Researcher: The target is a thioesterase domain-containing protein from Aspergillaceae fungi, possibly just one domain of it.

Target sequence: MAPKSNPSALDASSYRHPDRNGPYEPLRKATIRAMLEQGIEYNTLSENALSWADDQDPFGHVMAPAYVHYAGNCFVRLLESFQDRLKDKYSDLMSGRGIGPMTNQSTIKIKRVVKYPDLIIAGARISDVRSDRIHVVYSIWSVNQNAQVAEVHTWVVFFDHKQKRTANLIEEGSVYQSLHASLTERAAESSRTLKAWQEKQAQKADAKKANL

Starting minibinder, 63 residues: MKKEKIFYTSKGDPVTVIAEKNDDGTLDVTFIGDDAMELFLSEYGFPVDPDLDPDEILNQKKN

Backbone model:
Amino acid sequence: MAPKSNPSALDASSYRHPDRNGPYEPLRKATIRAMLEQGIEYNTLSENALSWADDQDPFGHVMAPAYVHYAGNCFVRLLESFQDRLKDKYSDLMSGRGIGPMTNQSTIKIKRVVKYPDLIIAGARISDVRSDRIHVVYSIWSVNQNAQVAEVHTWVVFFDHKQKRTANLIEEGSVYQSLHASLTERAAESSRTLKAWQEKQAQKADAKKANL
Amino acid sequence: MKKEKIFYTSKGDPVTVIAEKNDDGTLDVTFIGDDAMELFLSEYGFPVDPDLDPDEILNQKKN
């Protein structure tokens, strides 16, 4: 019996298809590979079966709350990835005591229609790191389409609930300095991976337009 | 095309929604509303369909 490699509070609420040889598995693997090639962090992935009653409007459109929910699952996994760096400050982060995350704006970039039935895989990458906030991009993919269907862009502000102001991680002591450095490194790695993928796609597009 | 509208939650908190149709055919919907966001999204069901225009997105009513 193999142990789970990254246990999460969300495993019970984020259903993963158990049949590795079922009809979805090749498409699922292809989707995850494509997401990782675009800089999405593996440990932020969340798989969701599209719910007919809860995720769609009367005309079969997936609704904004569904995409926010998918991003929220990835956000919790992202915060859990801070545990080793934050140590005893991790409970402050997760409970909103002391320095914790606050979100004030989200942009959903809608690319493709998604309809039941489907398997939705969402994941996150850190795209920008500042002294008091990070920009997180959630990528939402349809397994049936093997394509990205939406992105959710969110600023996550580190807010000091005791002092009632944003927290400058660089000035908040060595634990938070270490987190800031780690987030910066993760964002740079994701950016390099994404940029390499984008250059490859641009080369493919140019080759197709060439008179060959 | 870019359009915006201020919506209000049942508690009276404002949420600004900005809808923009991009040249590549994608549709951006931005929600600005601090502490009101969770309640707002539970009260309004915005469809996520790139073929809708910004006016159609912003002509949503409470559930």

Where does the binder sit?

Modeller: Its third strand pairs with the target strand that carries Ser106, Ile108 and Ile110. Its helix and the following loop cover a neighbouring target patch around Val62, Ala64, Tyr67 and Val68. All structures and binding effects here come from prediction, so they are plausible guesses rather than measurements.

Researcher: What happens if the binder's phenylalanine 46 goes to methionine, aspartate 49 to threonine and proline 50 to lysine?

Modeller: Computed binding goes up, and this variant becomes the template. All three loop positions actually loosen, with Met46 losing a backbone hydrogen bond to target Ala64. The gain may lie elsewhere: binder Asp35 now hydrogen-bonds to target Thr103, and binder Met37 reaches target Val68.

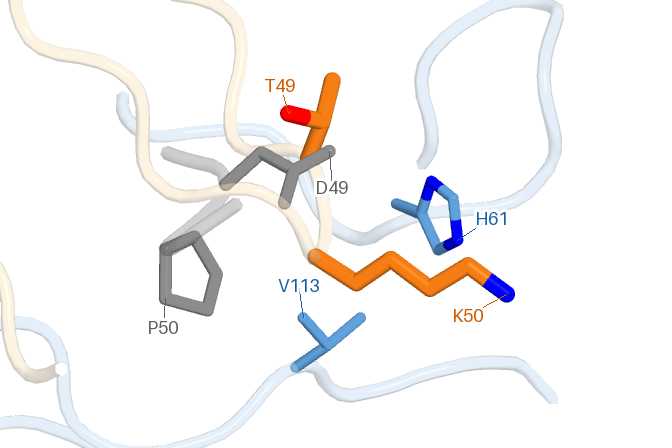
Proline 50 to lysine and aspartate 49 to threonine near target His61 and Val113, with old side chains gray, new ones orange and target residues blue. Here and below, any dashes link polar atoms that lie close in one sampled model; the discussion ignores those that don't recur across predictions.

Researcher: And reverting methionine 46 to phenylalanine and threonine 49 to aspartate?

Modeller: Computed binding goes up again, making this the template. Phe46 recovers its backbone bond to target Ala64, as does binder Val48 to target Val62, and Asp49 rests against target Val113. The loop seems better anchored, though neither mutation can be credited alone.

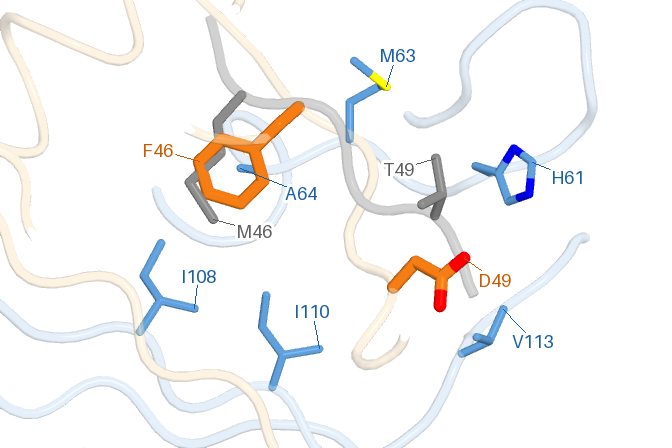
Methionine 46 to phenylalanine and threonine 49 to aspartate, with target His61, Ala64 and Val113.

Researcher: What about glycine 33 to alanine and aspartate 35 to glutamate, in the loop after the pairing strand?

Modeller: Computed binding goes down. Ala33 keeps the backbone bond to target Asn104, but Glu35 loses all of aspartate's hydrogen bonds to target Thr103. The longer side chain probably fits this spot poorly.

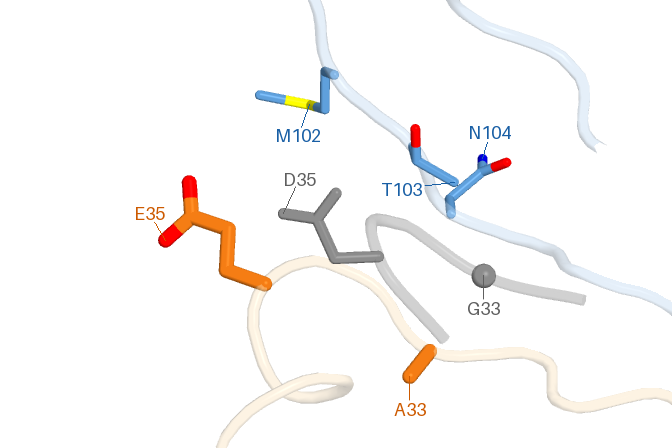
Glycine 33 to alanine and aspartate 35 to glutamate, beside target Met102, Thr103 and Asn104.

Researcher: On the strand itself, aspartate 28 to leucine and phenylalanine 31 to tyrosine?

Modeller: Here computed binding goes down sharply. Leu28 still touches target Lys109 but, being uncharged, gives up the salt bridge. Tyr31 keeps phenylalanine's contacts with target Ser106 and Ile108, although its hydroxyl may be unwelcome in such nonpolar surroundings.

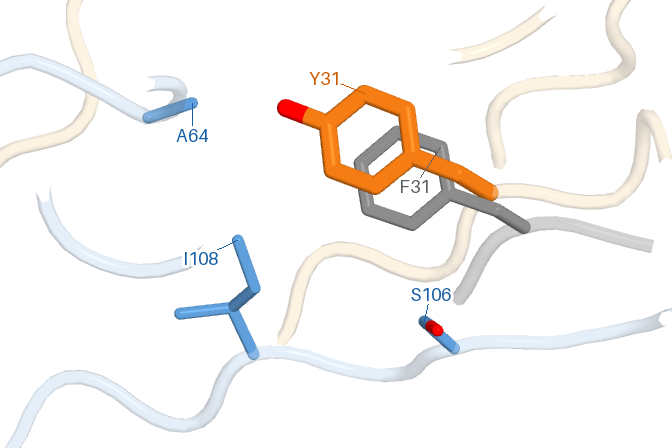
Phenylalanine 31 to tyrosine, with target Ala64, Ser106 and Ile108.

Researcher: How does threonine 30 to lysine fare with aspartate 49 to serine?

Modeller: Computed binding goes down a long way. Lys30 loses threonine's hydrogen bond to target Thr107 and its contact with Gln105, and brings positive charge near target Lys109. Ser49 shifts from target Val113 to His61. Either mutation could contribute.

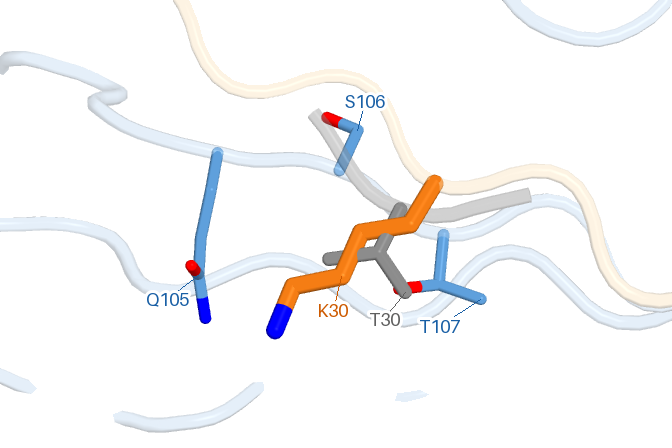
Threonine 30 to lysine, opposite target Gln105 and Thr107.

Researcher: Suppose glycine 45 goes to aspartate and lysine 50 to proline.

Modeller: Computed binding goes down steeply. Asp45 loses glycine's faint contact with target Met63 and Pro65, while Pro50 keeps target Ile110 and trades Lys111 for Val113. Farther away, binder Asp35 lets go of target Thr103. The loop may need glycine's backbone freedom.

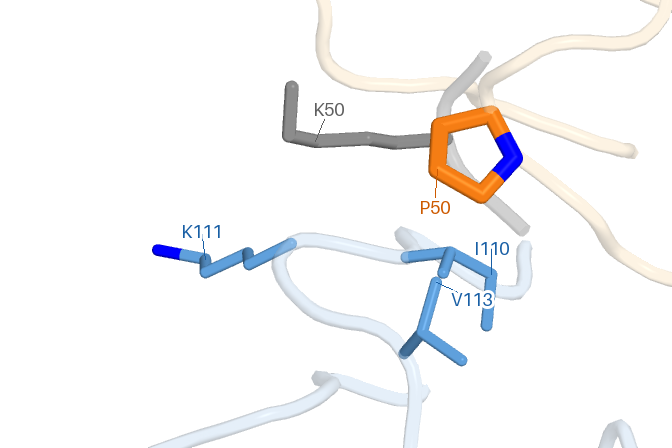
Lysine 50 to proline, near target Ile110, Lys111 and Val113.

Researcher: What of aspartate 28 to glutamate with phenylalanine 46 to leucine?

Modeller: With these, computed binding goes down. Glu28 preserves the salt bridge to target Lys109 but leaves Thr107. Leu46 only grazes target Ala64, without the backbone bond. Keeping charge and hydrophobicity is apparently not enough when the shapes change.

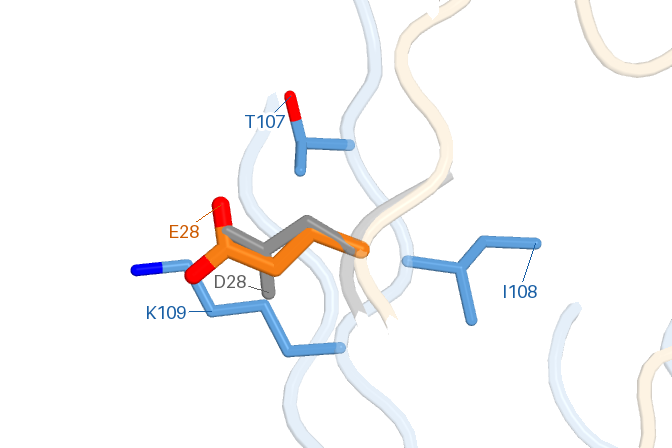
Aspartate 28 to glutamate, facing target Thr107 and Lys109.

Researcher: And threonine 30 to serine with leucine 41 to glutamine, in the helix?

Modeller: Computed binding goes down heavily. Ser30 still hydrogen-bonds to target Thr107, whereas Gln41 abandons leucine's contacts with target Ala64, Pro65 and Val68. A polar amide over that hydrophobic patch is the likelier cause.

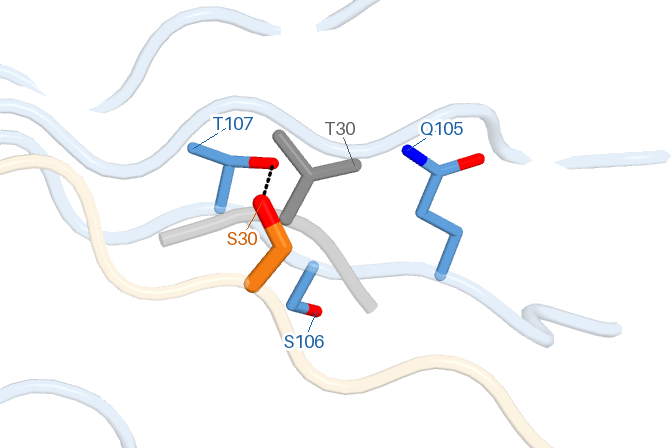
Threonine 30 to serine, with target Gln105 and Thr107.

Researcher: What do leucine 41 to tryptophan and valine 48 to arginine do?

Modeller: They send computed binding down sharply. Of leucine's three target partners, Trp41 keeps only Pro65. Arg48 forms a salt bridge with target Asp57 but gives up valine's backbone bond to Val62 and its seat among Ala64, Tyr67 and Ile110. One ion pair seems a poor exchange for that packing.

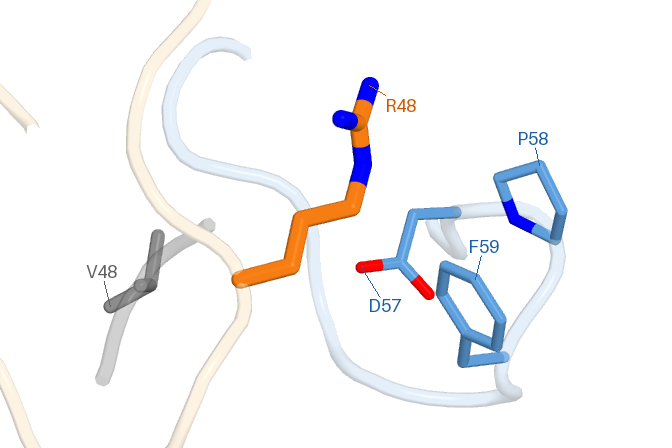
Valine 48 to arginine, near target Asp57, Pro58 and Phe59.

Researcher: How about aspartate 34 to arginine, methionine 37 to serine and glutamate 38 to glutamine?

Modeller: Computed binding goes down. Arg34 leaves target Met102, and Gln38 loses what little contact glutamate has. Ser37 touches nothing consistently, where methionine spans target Val68, Ser106, Ile108 and Val152. Emptying that mostly hydrophobic space plausibly matters most.

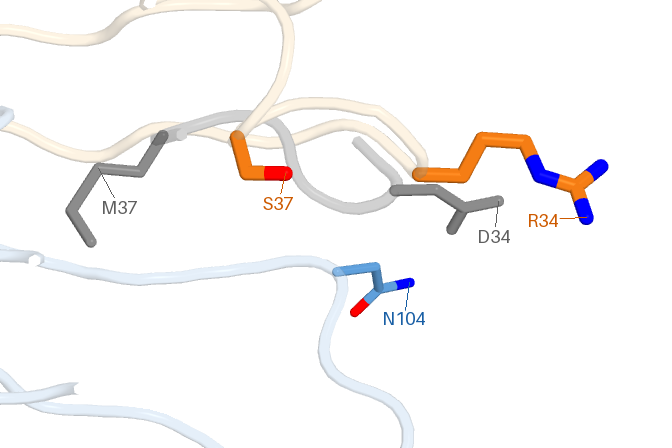
Methionine 37 to serine and aspartate 34 to arginine, with target Asn104.

Researcher: What about serine 42 to glutamate, in the helix, with lysine 50 to proline?

Modeller: Computed binding goes up, and this is the new template. Pro50 keeps lysine's contacts with target Ile110 and Lys111 and adds Arg112. Neither residue at 42 has a lasting target contact, so contacts cannot explain its role. Since proline is acceptable here, Asp45 looks the likelier problem in their earlier pairing.

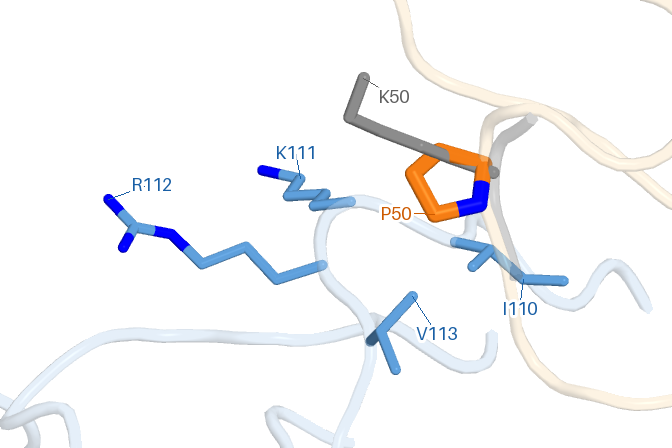
Lysine 50 to proline, against target Ile110, Lys111 and Arg112.

Researcher: And threonine 30 to serine with valine 48 to threonine?

Modeller: Computed binding holds about level, so the template stays. Ser30 retains the hydrogen bond to target Thr107. Thr48, shaped much like valine, occupies the same seat and adds hydrogen bonds to target Tyr67 and the Val62 backbone. These perhaps just repay the cost of burying a hydroxyl.

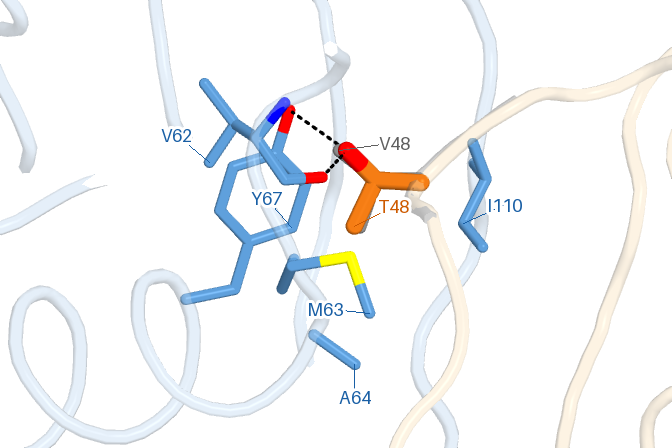
Valine 48 to threonine, among target Val62, Ala64, Tyr67 and Ile110.

Researcher: What comes of threonine 30 to leucine and isoleucine 32 to tyrosine?

Modeller: Computed binding goes down. Leu30 lies against target Gln105 and Thr107 but has no hydroxyl to bond with the latter. Tyr32, like isoleucine, touches only target Gln105. This polar face appears not to reward extra bulk.

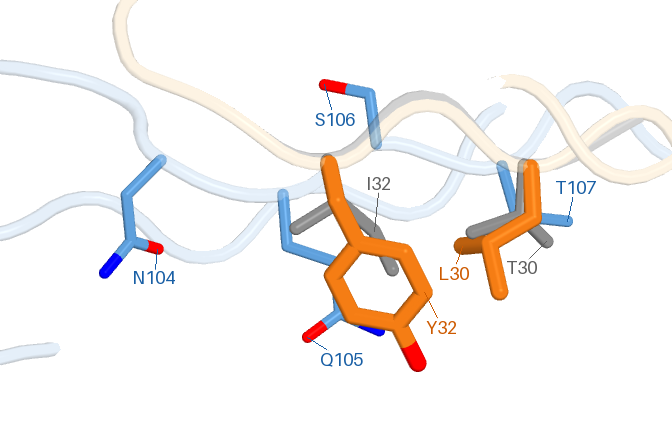
Threonine 30 to leucine and isoleucine 32 to tyrosine, over target Gln105 and Thr107.

Researcher: Take threonine 26 to serine, glutamate 38 to tyrosine and phenylalanine 46 to leucine.

Modeller: Together they bring computed binding down. Tyr38 gains packing with target Val68 and a hydrogen bond to Thr103, and Leu46 keeps its Ala64 bond this time. But Ser26 slackens on target Lys111, and binder Gly33 loses its bond to target Asn104. The contacts single out no cause.

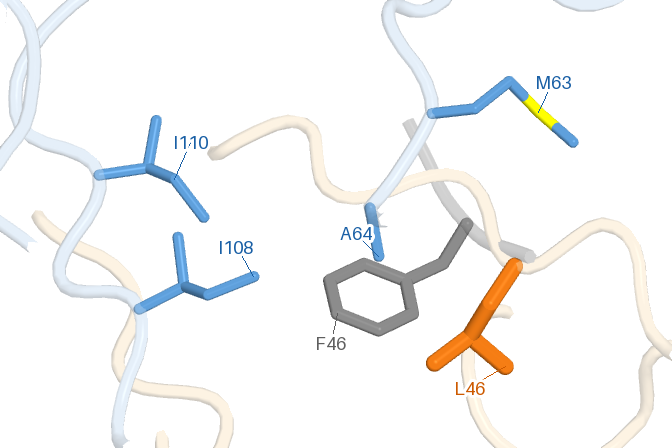
Phenylalanine 46 to leucine, with target Met63, Ala64 and Ile110.

Researcher: And aspartate 28 to phenylalanine with threonine 30 to serine?

Modeller: Computed binding goes down markedly. Phe28 touches target Lys109 with no salt bridge, while Ser30 keeps its bond to target Thr107. Serine appears tolerable alongside Thr48, so suspicion falls on losing the acid.

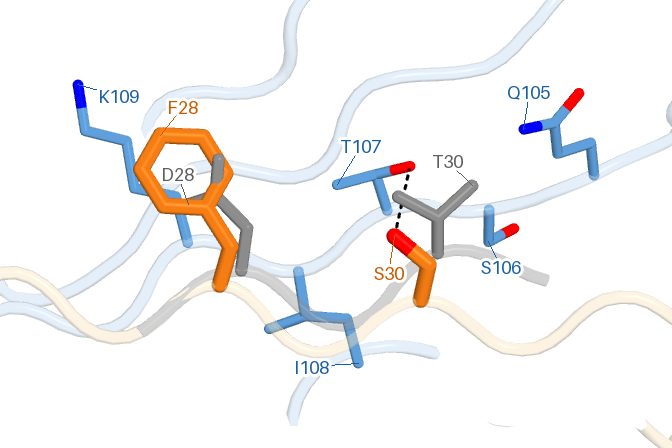
Aspartate 28 to phenylalanine and threonine 30 to serine, facing target Thr107 and Lys109.

Researcher: What about methionine 37 to phenylalanine, glutamate 38 to arginine and valine 48 to phenylalanine?

Modeller: Computed binding goes far down. Phe37 keeps methionine's partners and Arg38 touches target Val68. Phe48 reaches target Ile108 and Ala150 but loses the backbone bond to Val62. Its ring may be too large to let the loop sit close.

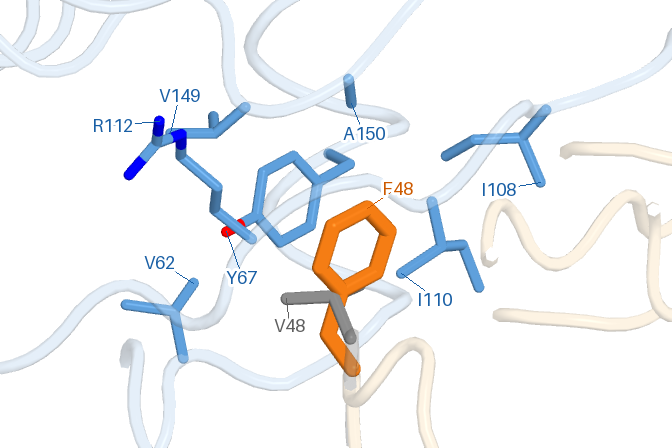
Valine 48 to phenylalanine, among target Val62, Tyr67, Ile108 and Ala150.

Researcher: And aspartate 35 to serine, glutamate 38 to leucine and phenylalanine 46 to tyrosine?

Modeller: Again computed binding goes down sharply. Ser35 loses the hydrogen bonds to target Thr103, Leu38 makes no stable contact, and Tyr46 keeps phenylalanine's hold on target Ala64. As with glutamate at 35, the missing Thr103 bonds are a plausible cause.

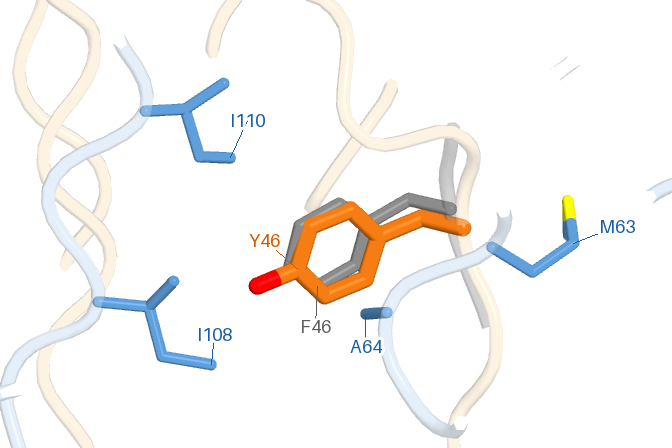
Phenylalanine 46 to tyrosine, near target Met63, Ala64 and Ile110.

Researcher: Which design comes out best overall?

Modeller: The template with Glu42 and Pro50: MKKEKIFYTSKGDPVTVIAEKNDDGTLDVTFIGDDAMELFLEEYGFPVDPDLDPDEILNQKKN

Its computed binding is far above the start's, and its interface is confidently predicted. Because the loop mutations all revert, serine 42 to glutamate is the only net change. It may act indirectly, perhaps through the helix or overall charge, but the contacts do not settle this.

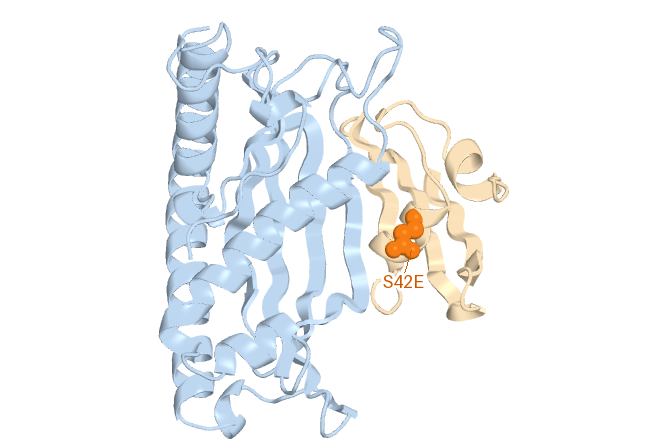
The final complex, target pale blue and binder pale orange, with the side chain that differs from the start as orange spheres.

Researcher: So what does this target want from a binder?

Modeller: The predictions favor a strand whose residues 27, 29 and 31 bond backbone to backbone with target Ile110, Ile108 and Ser106. They favor aspartate at 28 for target Lys109, a small hydroxyl side chain at 30 for Thr107, and aspartate at 35 for Thr103. On the hydrophobic side, they favor binder Met37 and Leu41 over target Val68, Phe46 against Ala64, and a small branched residue at 48 beside Val62 and Tyr67. The best design also has Gly45, Pro50 and, outside the contact surface, Glu42.

They disfavor hydrophobic residues at 28, large ones at 30 or 48, polar ones at 37 or 41, and replacing Asp35. Every variant combines mutations, so these preferences for single positions remain inferences.